The binder covers a patch of a DUF3090 family protein from Actinomycetota where a helix lies beside the exposed edge of a β-strand. Such a surface offers a partner backbone hydrogen bonds along the strand and side-chain contacts along the helix.

The target sequence, possibly a single domain of the protein: MAMNNLGPAEWFVVGAIGPPGKRRFYFQVVADGNRHSLLAEKQQVEALASQGWRSLQRSGVEVDATAVESILSSDLEIDDPAGGEDFRVGTINVGIRPSGLMNISFESDRDEQGLMFMVSPEQFRAMALLARRLVRAGRPICPWCRLPKNPDGHECPARN

The starting design, a 64-residue minibinder: EIFFSGITRPEVNKEVEENGERMTLLDIYFFGDKVILEYRINDPDEPDSILLRFFNTKVEEVLQ

Predicted structure:
């Protein structure tokens, strides 16, 4: 495994490119002045955001809500890699130290490439919240109430 | 349910060693067909460090 250690991330986000139902998801990392784009499945994004946050919470690490909001208020749009992503994500590893320092690595699913970098708990939480926003934005819109439909059912306030 | 093809089945509370790192499996989570393993790393310098591993491969039962 050829793991490229990027050090501390300056920027760690998730984004989606394309129309609803045909979106391609990417993790993007900027570290040491270089941008890396990693093609991911929707479920990989959801799993990382959901379970990563739950495990971070269980660890007892404090997450500064003001810092999270500051990150979320910045420009978080990804650039479209247009087929030039570094690799397609296979295995994801997340380390959480008691200090709160987090190590994240992404391994390619097709070859022996990998990236590793460090993030703060606030960077991770912001990424997880952005992931939730992106997933919700892709849900079908109810024509009656103009709200996104939940995957397990929709109680329509306008018509039900 | 979920089994890792061609590898030892994960067991909660069992210590394992991978790439020289000793760790104890705390829990197994599922998200769709994705499997997530949560470990405590047995590092005397950083006790209580947590490792999550998110696998992107379906795990099927392996006939022996």
């Amino acid at each position: 495994m050829a793991m490229n250690n990027l050090g501390p991330a300056e920027w760690f986000v998730v984004g989606a490119i394309g129309p609803p139902g045909k979106r391609r998801f990417y993790f993007q990392v900027v570290a040491d002045g270089n941008r890396h784009s990693l093609l991911a499945e929707k479920q990989q994004v959801e799993a990382l955001a959901s379970q990563g946050w739950r495990s971070l919470q269980r660890s007892g690490v404090e997450v500064d809500a003001t810092a999270v909001e500051s990150i979320l208020s910045s420009d978080l749009e990804i650039d479209d890699p247009a087929g030039g992503e570094d690799f397609r994500v296979g295995t994801i590893n997340v380390g959480i130290r008691p200090s709160g320092l987090m190590n994240i690595s992404f391994e390619s699913d097709r070859d022996e490439q990998g990236l590793m970098f460090m993030v703060s708990p606030e960077q991770f939480r912001a990424m997880a919240l952005l992931a939730r926003r992106l997933v919700r934005a892709g849900r079908p819109i109810c024509p009656w109430c103009r709200l996104p439909k939940n995957p397990d059912g929709h109680e329509c306030p306008a018509r039900n | 349910e979920i089994f890792f093809s061609g590898i030892t089945r994960p067991e909660v509370n069992k210590e394992v060693e991978e790439n020289g790192e000793r760790m104890t499996l705390l829990d197994i989570y599922f998200f769709g067909d994705k499997v997530i393993l949560e470990y405590r790393i047995n590092d005397p310098d950083e006790p209580d460090s947590i490792l999550l591993r998110f696998f992107n491969t379906k795990v099927e039962e392996v006939l022996q």

Nothing here is tested at the bench: all structures and effects on binding are computed.

At the outset, the binder's fourth strand pairs with the target's edge, Ile50, Leu52 and Phe54 bonding to the backbone of target Ile96, Val94 and Ile92. Its second and third strands face the target helix, which includes Gln43, Ala47, Gln51 and Ser55. Each step alters the parent, the best design so far, and changed residues always belong to the binder.

## Step 1: The fourth strand and preceding loop

Given Glu46 to Lys, Ser49 to Gly, Leu51 to Met and Leu52 to Met, the variant is expected to bind far less well than the parent. No reliable pose emerges. Lys46 would put a positive charge by target Arg97, and Met52 replaces a leucine resting on target Gln51, Ser55 and Val94, but neither can be singled out.

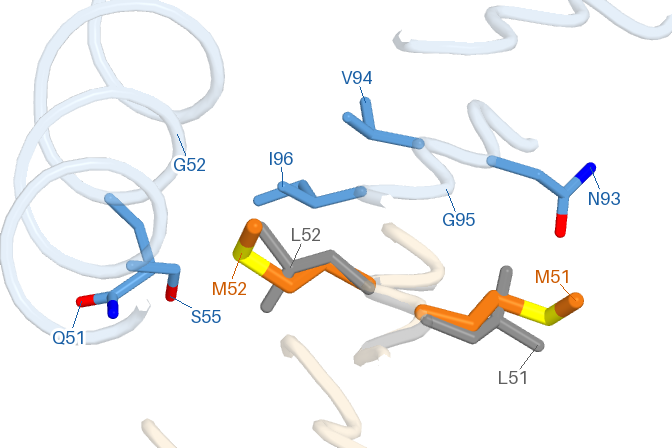
Leu52 to Met and Leu51 to Met on the parent's pose, near target Gln51, Ser55 and Val94, with old side chains gray, new ones orange and target residues blue. Dashes in these pictures mark polar contacts in a single prediction; a bond that most other predictions lack is treated as absent in the text.

## Step 2: Positions 33 and 38

For Asp33 to Glu with Glu38 to Arg, the prediction is much worse binding. The variant cannot be placed with confidence. In the parent, Glu38 hydrogen-bonds to target Ser55 and forms a salt bridge with target Arg58, so arginine plausibly turns attraction into repulsion. Asp33 only grazes the target.

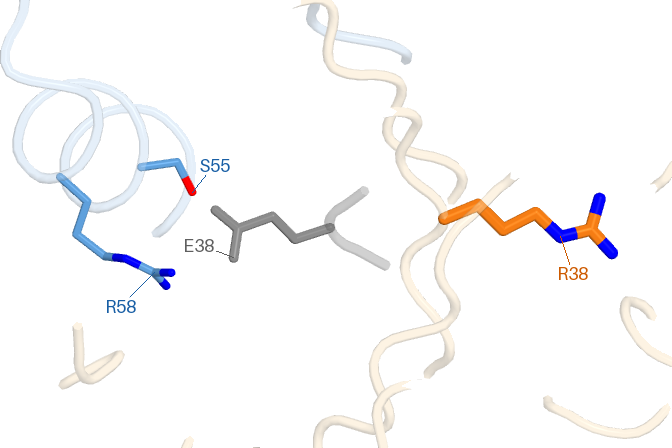
Glu38 to Arg on the parent's pose, with target Ser55 and Arg58.

## Step 3: Positions 38 and 52

Against the parent, the variant with Glu38 to Leu and Leu52 to Phe loses heavily on predicted affinity. Its position on the target is uncertain. Leucine cannot make the polar bonds of Glu38, and a ring at 52 may crowd the space between the target's helix and strand.

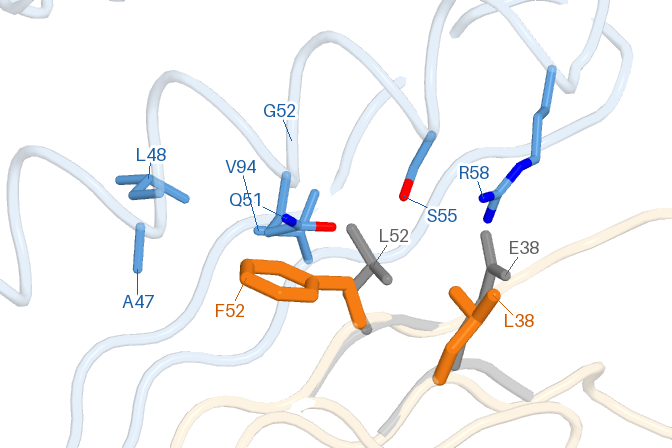
Leu52 to Phe and Glu38 to Leu, with target Gln51, Ser55, Arg58 and Val94.

## Step 4: The third strand

With Ile36 to Leu and Glu38 to Asp, predicted binding drops sharply. Leu36 still touches target Gln51 and adds Ala47. The shorter Asp38 keeps the salt bridge to target Arg58 but loses the hydrogen bond to Ser55. Binder Tyr29 also releases Arg58, and binder Phe54 trades target Leu48 for Gln44. Keeping the charge pair is apparently not enough.

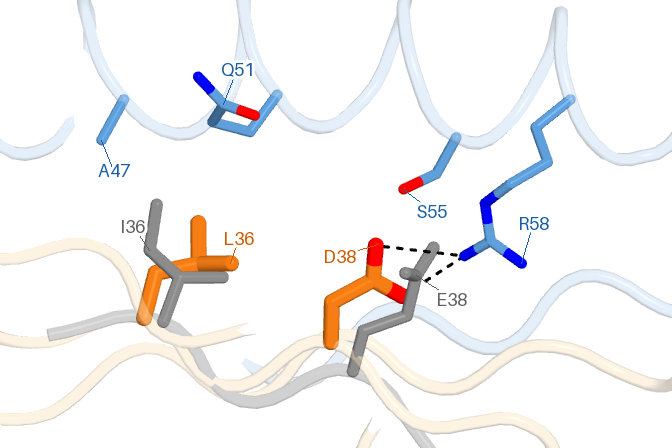
Glu38 to Asp and Ile36 to Leu, with target Ala47, Gln51, Ser55 and Arg58.

## Step 5: Positions 54 and 56

Given Phe54 to Tyr and Asn56 to Ser, the variant is expected to fall far short of the parent. Phe54 nestles among target Ala47, Leu48, Gln51, Ile92 and Val94. Tyrosine adds a hydrogen bond to the backbone of target Gly52 but loses Val94, and its hydroxyl may be costly to bury. Ser56 gives up asparagine's contacts with target Gln44 and Gly90.

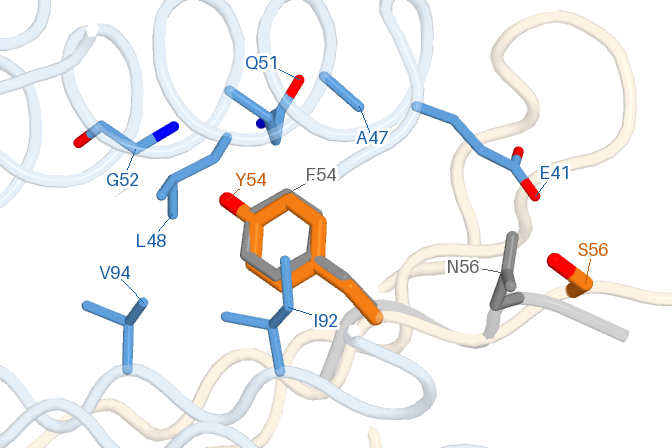
Phe54 to Tyr and Asn56 to Ser, with target Leu48, Gly52, Ile92 and Val94.

## Step 6: Positions 52 and 56

For Leu52 to Glu with Asn56 to Leu, the prediction is better binding. Glu52 exchanges leucine's packing for a hydrogen bond to target Ser55, while its backbone stays paired with Val94. Leu56 keeps the contacts with target Gln44 and Gly90 and adds a backbone hydrogen bond to Gly90, extending the strand pairing. Binder Phe31 moves from target Glu46 and Ala47 to Glu41 and Gln43.

A polar partner for the serine and a longer shared sheet could each explain the gain. Both changes are carried forward in the new parent.

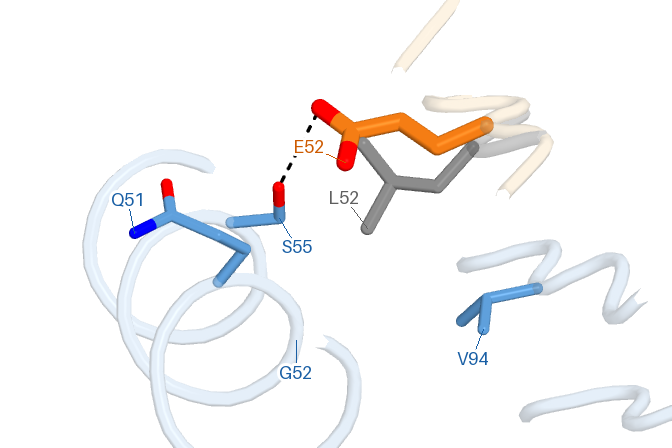
Leu52 to Glu, with target Gln51, Gly52, Ser55 and Val94.

## Step 7: Positions 13, 53, 56 and 59

Against this parent, the variant with Asn13 to Gly, Arg53 to Leu, Leu56 to His and Val59 to Ala loses badly on predicted affinity. It finds no convincing pose. Positions 13 and 59 lie off the interface, so suspicion falls on the others. Leucine cannot copy the hydrogen bond from Arg53 to target Asn93, and histidine may disturb the pairing at target Gly90.

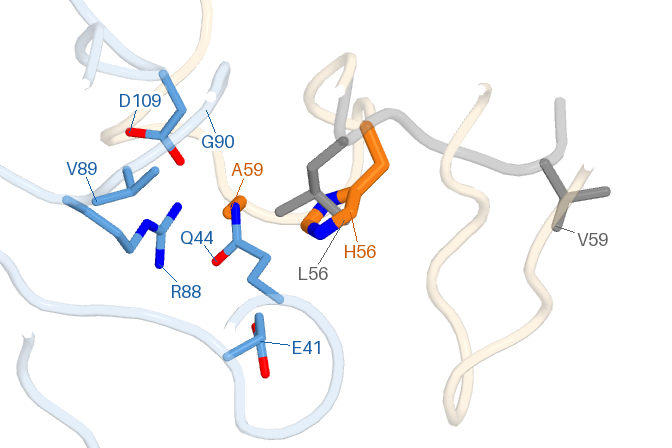
Leu56 to His and Val59 to Ala on the parent's pose, near target Gln44, Val89 and Gly90.

## Step 8: Positions 34, 36, 48 and 53

With Lys34 to Arg, Ile36 to His, Asp48 to Leu and Arg53 to Leu, predicted binding falls steeply. The complex is poorly defined. Each old residue has a target partner: Lys34 pairs with Glu41, Ile36 rests on Gln43 and Gln44, Asp48 touches Pro98, and Arg53 bonds to Asn93. The cause could lie with any of them.

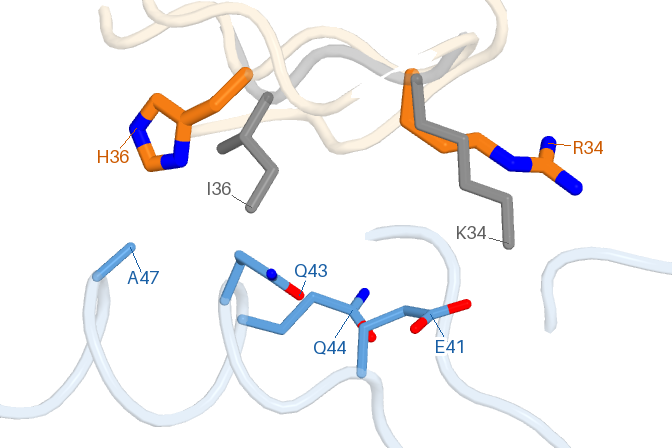
Lys34 to Arg and Ile36 to His on the parent's pose, with target Glu41, Gln43 and Gln44.

## Step 9: Position 46 and the fourth strand

Given Glu46 to Phe, Leu51 to Ile, Glu52 to Ile and Arg53 to Lys, the variant is expected to trail the parent by a wide margin. No dependable arrangement is found. Nonpolar residues at 46 and 52 can supply neither the parent's salt bridge to target Arg97 nor its hydrogen bond to Ser55, which may account for the loss.

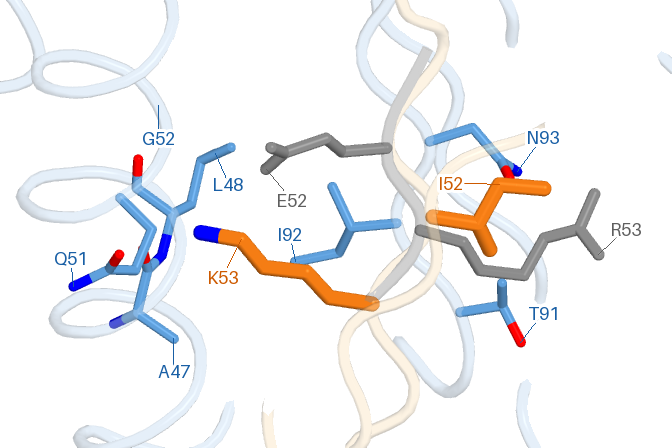
Glu52 to Ile and Arg53 to Lys on the parent's pose, near target Gln51, Thr91 and Asn93.

## Step 10: Loop positions 19 and 59

For Asn19 to Asp with Val59 to Lys, the prediction is much weaker binding. Neither position holds a steady contact before or after, yet the binder shifts. Its Phe31 and Ile36 leave target Gln43, and its Asp33 approaches the like-charged target Glu41. The contacts do not explain why it moves.

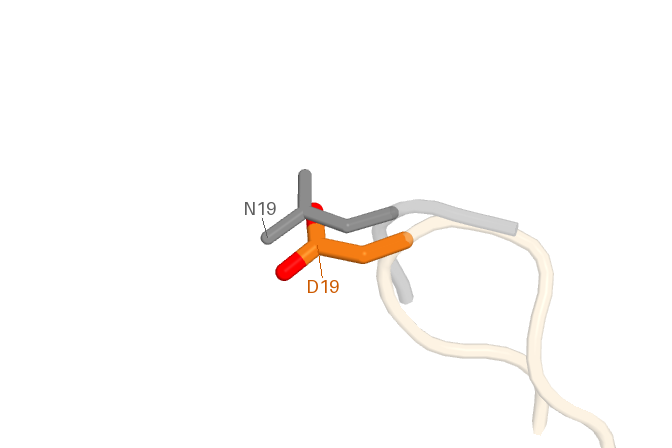
Asn19 to Asp, with the parent laid onto the new pose and no target residue close enough to draw.

## Step 11: The third and fourth strands

Against the parent, the variant with Lys34 to Glu, Glu38 to Lys, Arg53 to Thr and Leu56 to Lys loses greatly on predicted affinity. Its placement is unresolved. Glu34 would face target Glu41, replacing a salt bridge with likely repulsion. The residues touching target Gln51, Asn93 and Gly90 also change, so the blame cannot be divided.

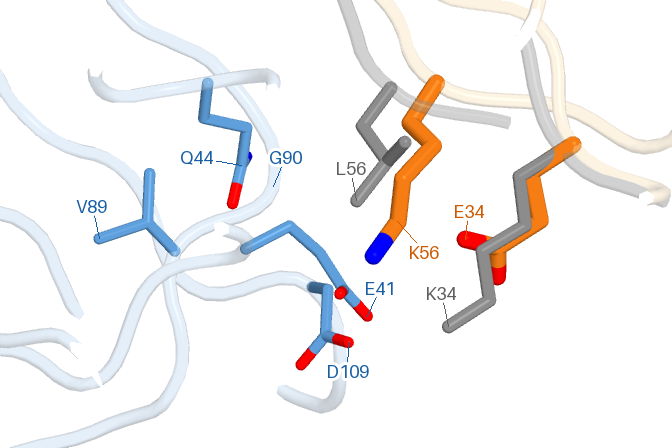
Leu56 to Lys and Lys34 to Glu on the parent's pose, with target Glu41, Gln44 and Gly90.

## Step 12: Positions 31, 46, 54 and 56

With Phe31 to Leu, Glu46 to Gln, Phe54 to Tyr and Leu56 to Arg, predicted binding goes far down. No pose can be trusted. The variant removes the ring lying on target Glu41 and Gln43 and the charge facing Arg97. Tyr54 again accompanies a large loss, though never as the only change.

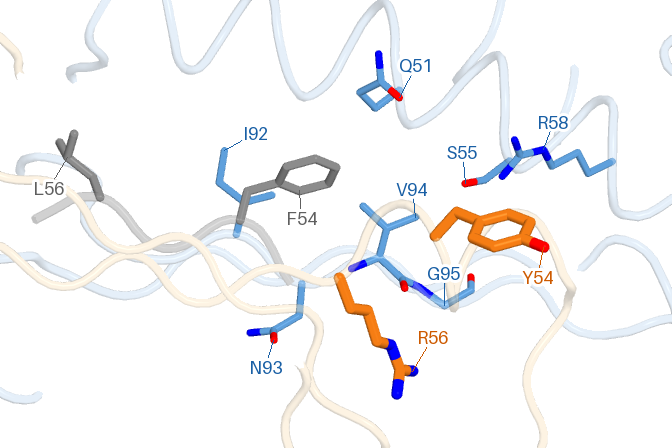
Phe54 to Tyr and Leu56 to Arg on the parent's pose, near target Gln51, Ile92 and Val94.

## Step 13: Positions 13, 38, 42 and 59

Given Asn13 to Gly, Glu38 to Tyr, Asn42 to His and Val59 to Lys, the variant is expected to surpass the parent. Only position 38 touches the target steadily. Glu38 by now merely rests on target Gln51, whereas tyrosine keeps that contact and hydrogen-bonds to Ser55. Binder Tyr29 gains packing on target Ala47 and a hydrogen bond to Gln51, and binder Ile50 settles against target Ile96.

A ring tipped with a hydroxyl seems well matched to this polar helix face, although Tyr38 is not tested alone. All four changes pass into the new parent.

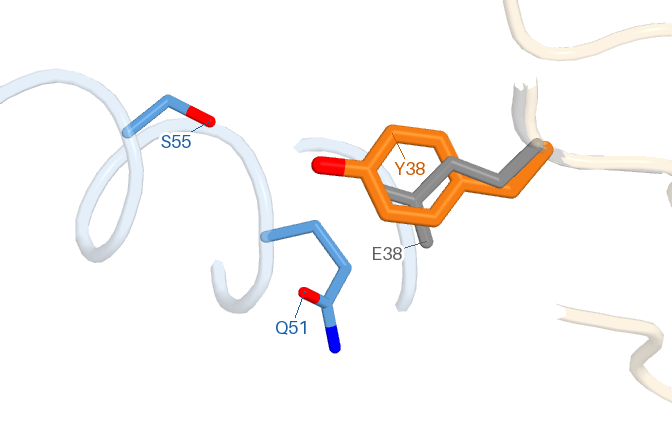
Glu38 to Tyr, with target Gln51 and Ser55.

## Step 14: Positions 3, 31, 38 and 51

For Phe3 to Leu, Phe31 to Ile, Tyr38 to His and Leu51 to Ile, the prediction is worse binding. His38 still meets target Gln51 but makes no bond to Ser55, probably because it is shorter. Ile31 keeps target Gln43 but loses Glu41, and binder Ile50 loses its packing on Ile96. Positions 3 and 51 make little or no contact either way.

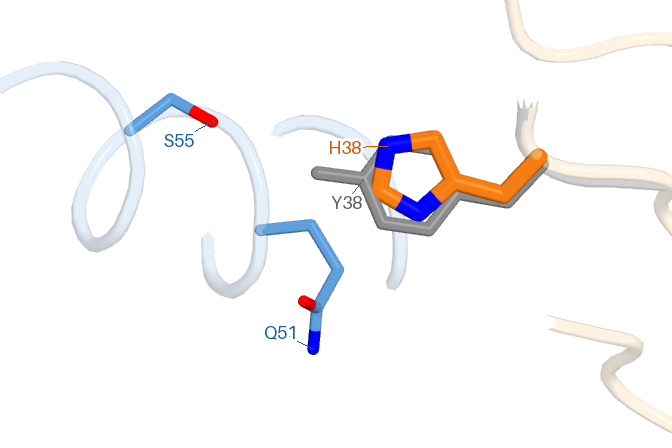
Tyr38 to His, with target Gln51 and Ser55.

## Step 15: Positions 31, 34, 38 and 53

Against the parent, the variant with Phe31 to Trp, Lys34 to Arg, Tyr38 to Arg and Arg53 to Tyr loses heavily on predicted affinity. The binder shifts, with Trp31 landing on target Glu46, Ala47 and Ser50. Arg34 makes no salt bridge to target Glu41, and Arg38 sits close to target Arg58, a probable repulsion. Tyr53 does preserve a hydrogen bond to target Asn93.

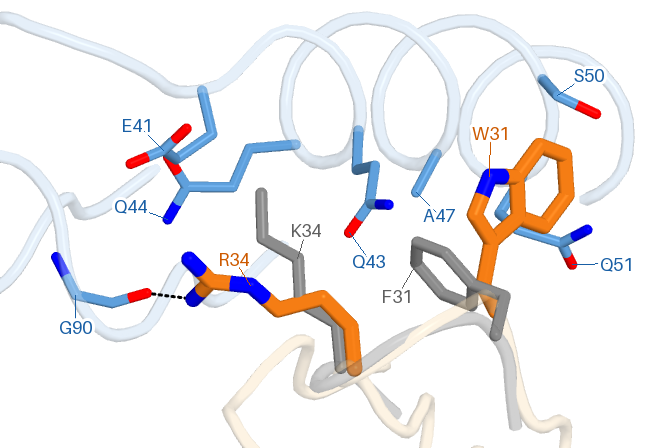
Phe31 to Trp and Lys34 to Arg, with the parent laid onto the new pose, near target Glu41, Gln43 and Ala47.

## Step 16: Positions 1, 31, 49 and 50

With Glu1 to Lys, Phe31 to Ile, Ser49 to Asp and Ile50 to Lys, predicted binding drops a long way. Ile50 lies against target Ser55, Ser59 and Ile96 and pairs with the Ile96 backbone; Lys50 keeps none of this. The binder moves, and Ile31 only brushes target Ala47. Since step 14 carries Ile31 with a smaller loss, a charge at the nonpolar position 50 is a reasonable suspect.

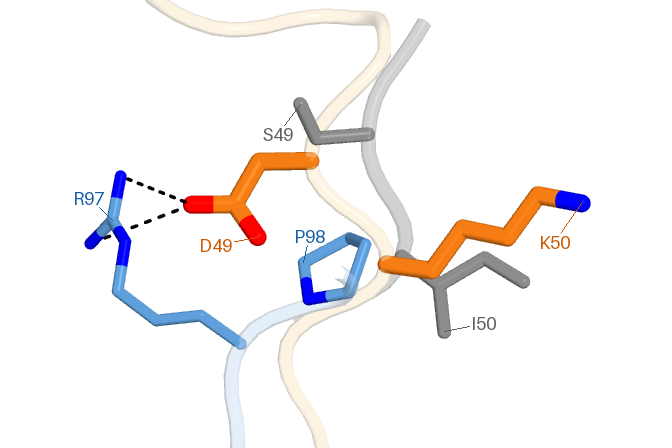
Ile50 to Lys and Ser49 to Asp, with the parent laid onto the new pose, near target Arg97 and Pro98.

## Step 17: Positions 31 and 41

Given Phe31 to Leu and Ile41 to Glu, the variant is expected to bind far more weakly than the parent. In an altered pose, Leu31 replaces the ring's packing with a backbone hydrogen bond to target Gln43, and binder Tyr29 leaves target Ala47 and Gln51. Ile41 only skims target Asn93, so glutamate there may act through the binder's own sheet.

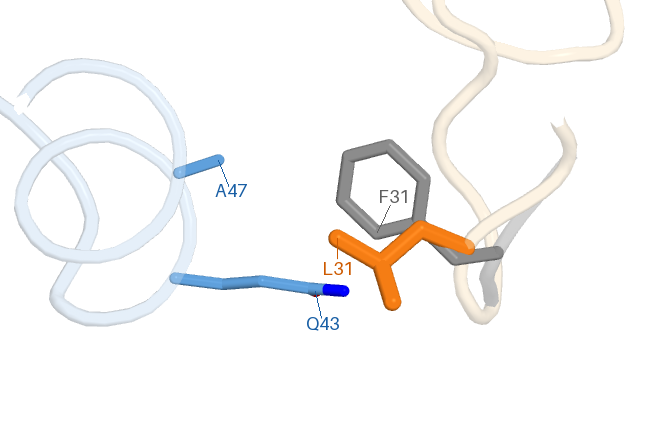
Phe31 to Leu, with the parent laid onto the new pose, near target Gln43 and Ala47.

## Step 18: Positions 1 and 38

For Glu1 to Ser with Tyr38 to Lys, the prediction is much worse binding. The variant has no well-supported pose. Glu1 makes no steady contact, which points to position 38. Lysine removes the ring that spans target Gln51 and Ser55 and probably brings positive charge toward Arg58.

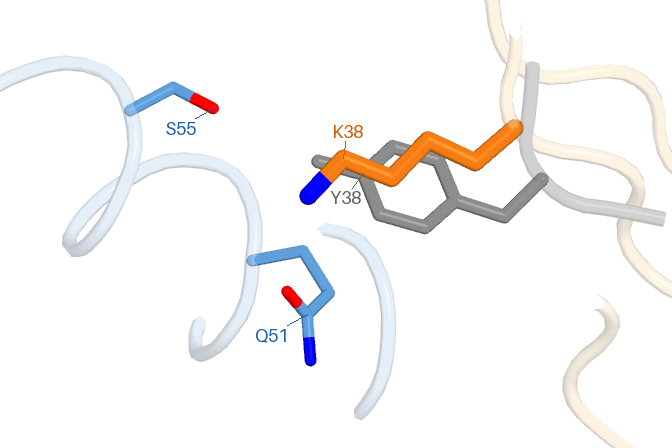
Tyr38 to Lys on the parent's pose, with target Gln51 and Ser55.

## Step 19: Positions 1, 31, 52 and 54

Against the parent, the variant with Glu1 to Asp, Phe31 to Asn, Glu52 to Gln and Phe54 to Val loses on predicted affinity. Gln52 keeps the bonds to target Ser55 and Val94, so that contact appears not to need a charge. Val54 stays paired with target Ile92 but no longer reaches Ala47, Leu48 or Gln51. Asn31 loses target Glu41, and binder Tyr29 and Tyr38 lose their hydrogen bonds to the helix. The smaller side chains likely leave it less well covered.

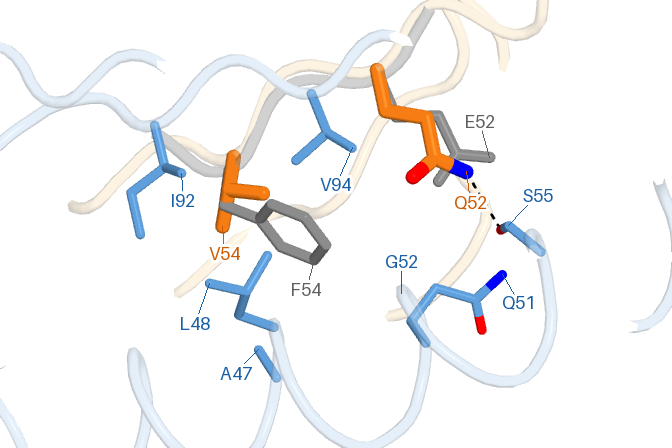
Phe54 to Val and Glu52 to Gln, with target Leu48, Gln51, Ser55 and Ile92.

## What the target wants

The best design is that of step 13, with a confidently modelled interface and far better predicted binding than the start. It carries Asn13 to Gly, Glu38 to Tyr, Asn42 to His, Leu52 to Glu, Asn56 to Leu and Val59 to Lys.

Its sequence: EIFFSGITRPEVGKEVEENGERMTLLDIYFFGDKVILYYRIHDPDEPDSILERFFLTKKEEVLQ

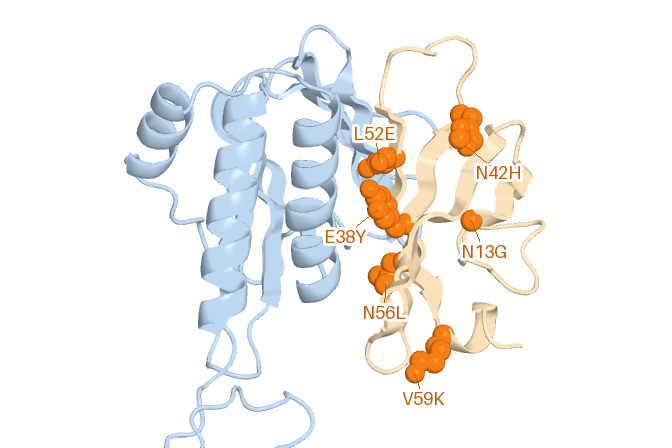
The final complex, with the target pale blue, the binder pale orange and side chains that differ from the start as orange spheres.

The predictions favor a binder strand that pairs with the target's edge from Gly90 to Ile96. Along it they favor nonpolar Ile50, a hydrogen-bonding residue at 52 for target Ser55, Arg53 toward target Asn93, Phe54 between helix and strand, and Leu56 by target Gly90. Over the helix they favor Tyr29 and Tyr38, which combine packing with hydrogen bonds, alongside Phe31 and Ile36. At the margins, binder Lys34 and Glu46 complement target Glu41 and Arg97.

Because changes always come in groups, the cautions are inferences too. The predictions disfavor positive charge at 38 or 50, charge reversal at 34 or 46, replacing Phe31, and either shrinking Phe54 or adding a hydroxyl to it.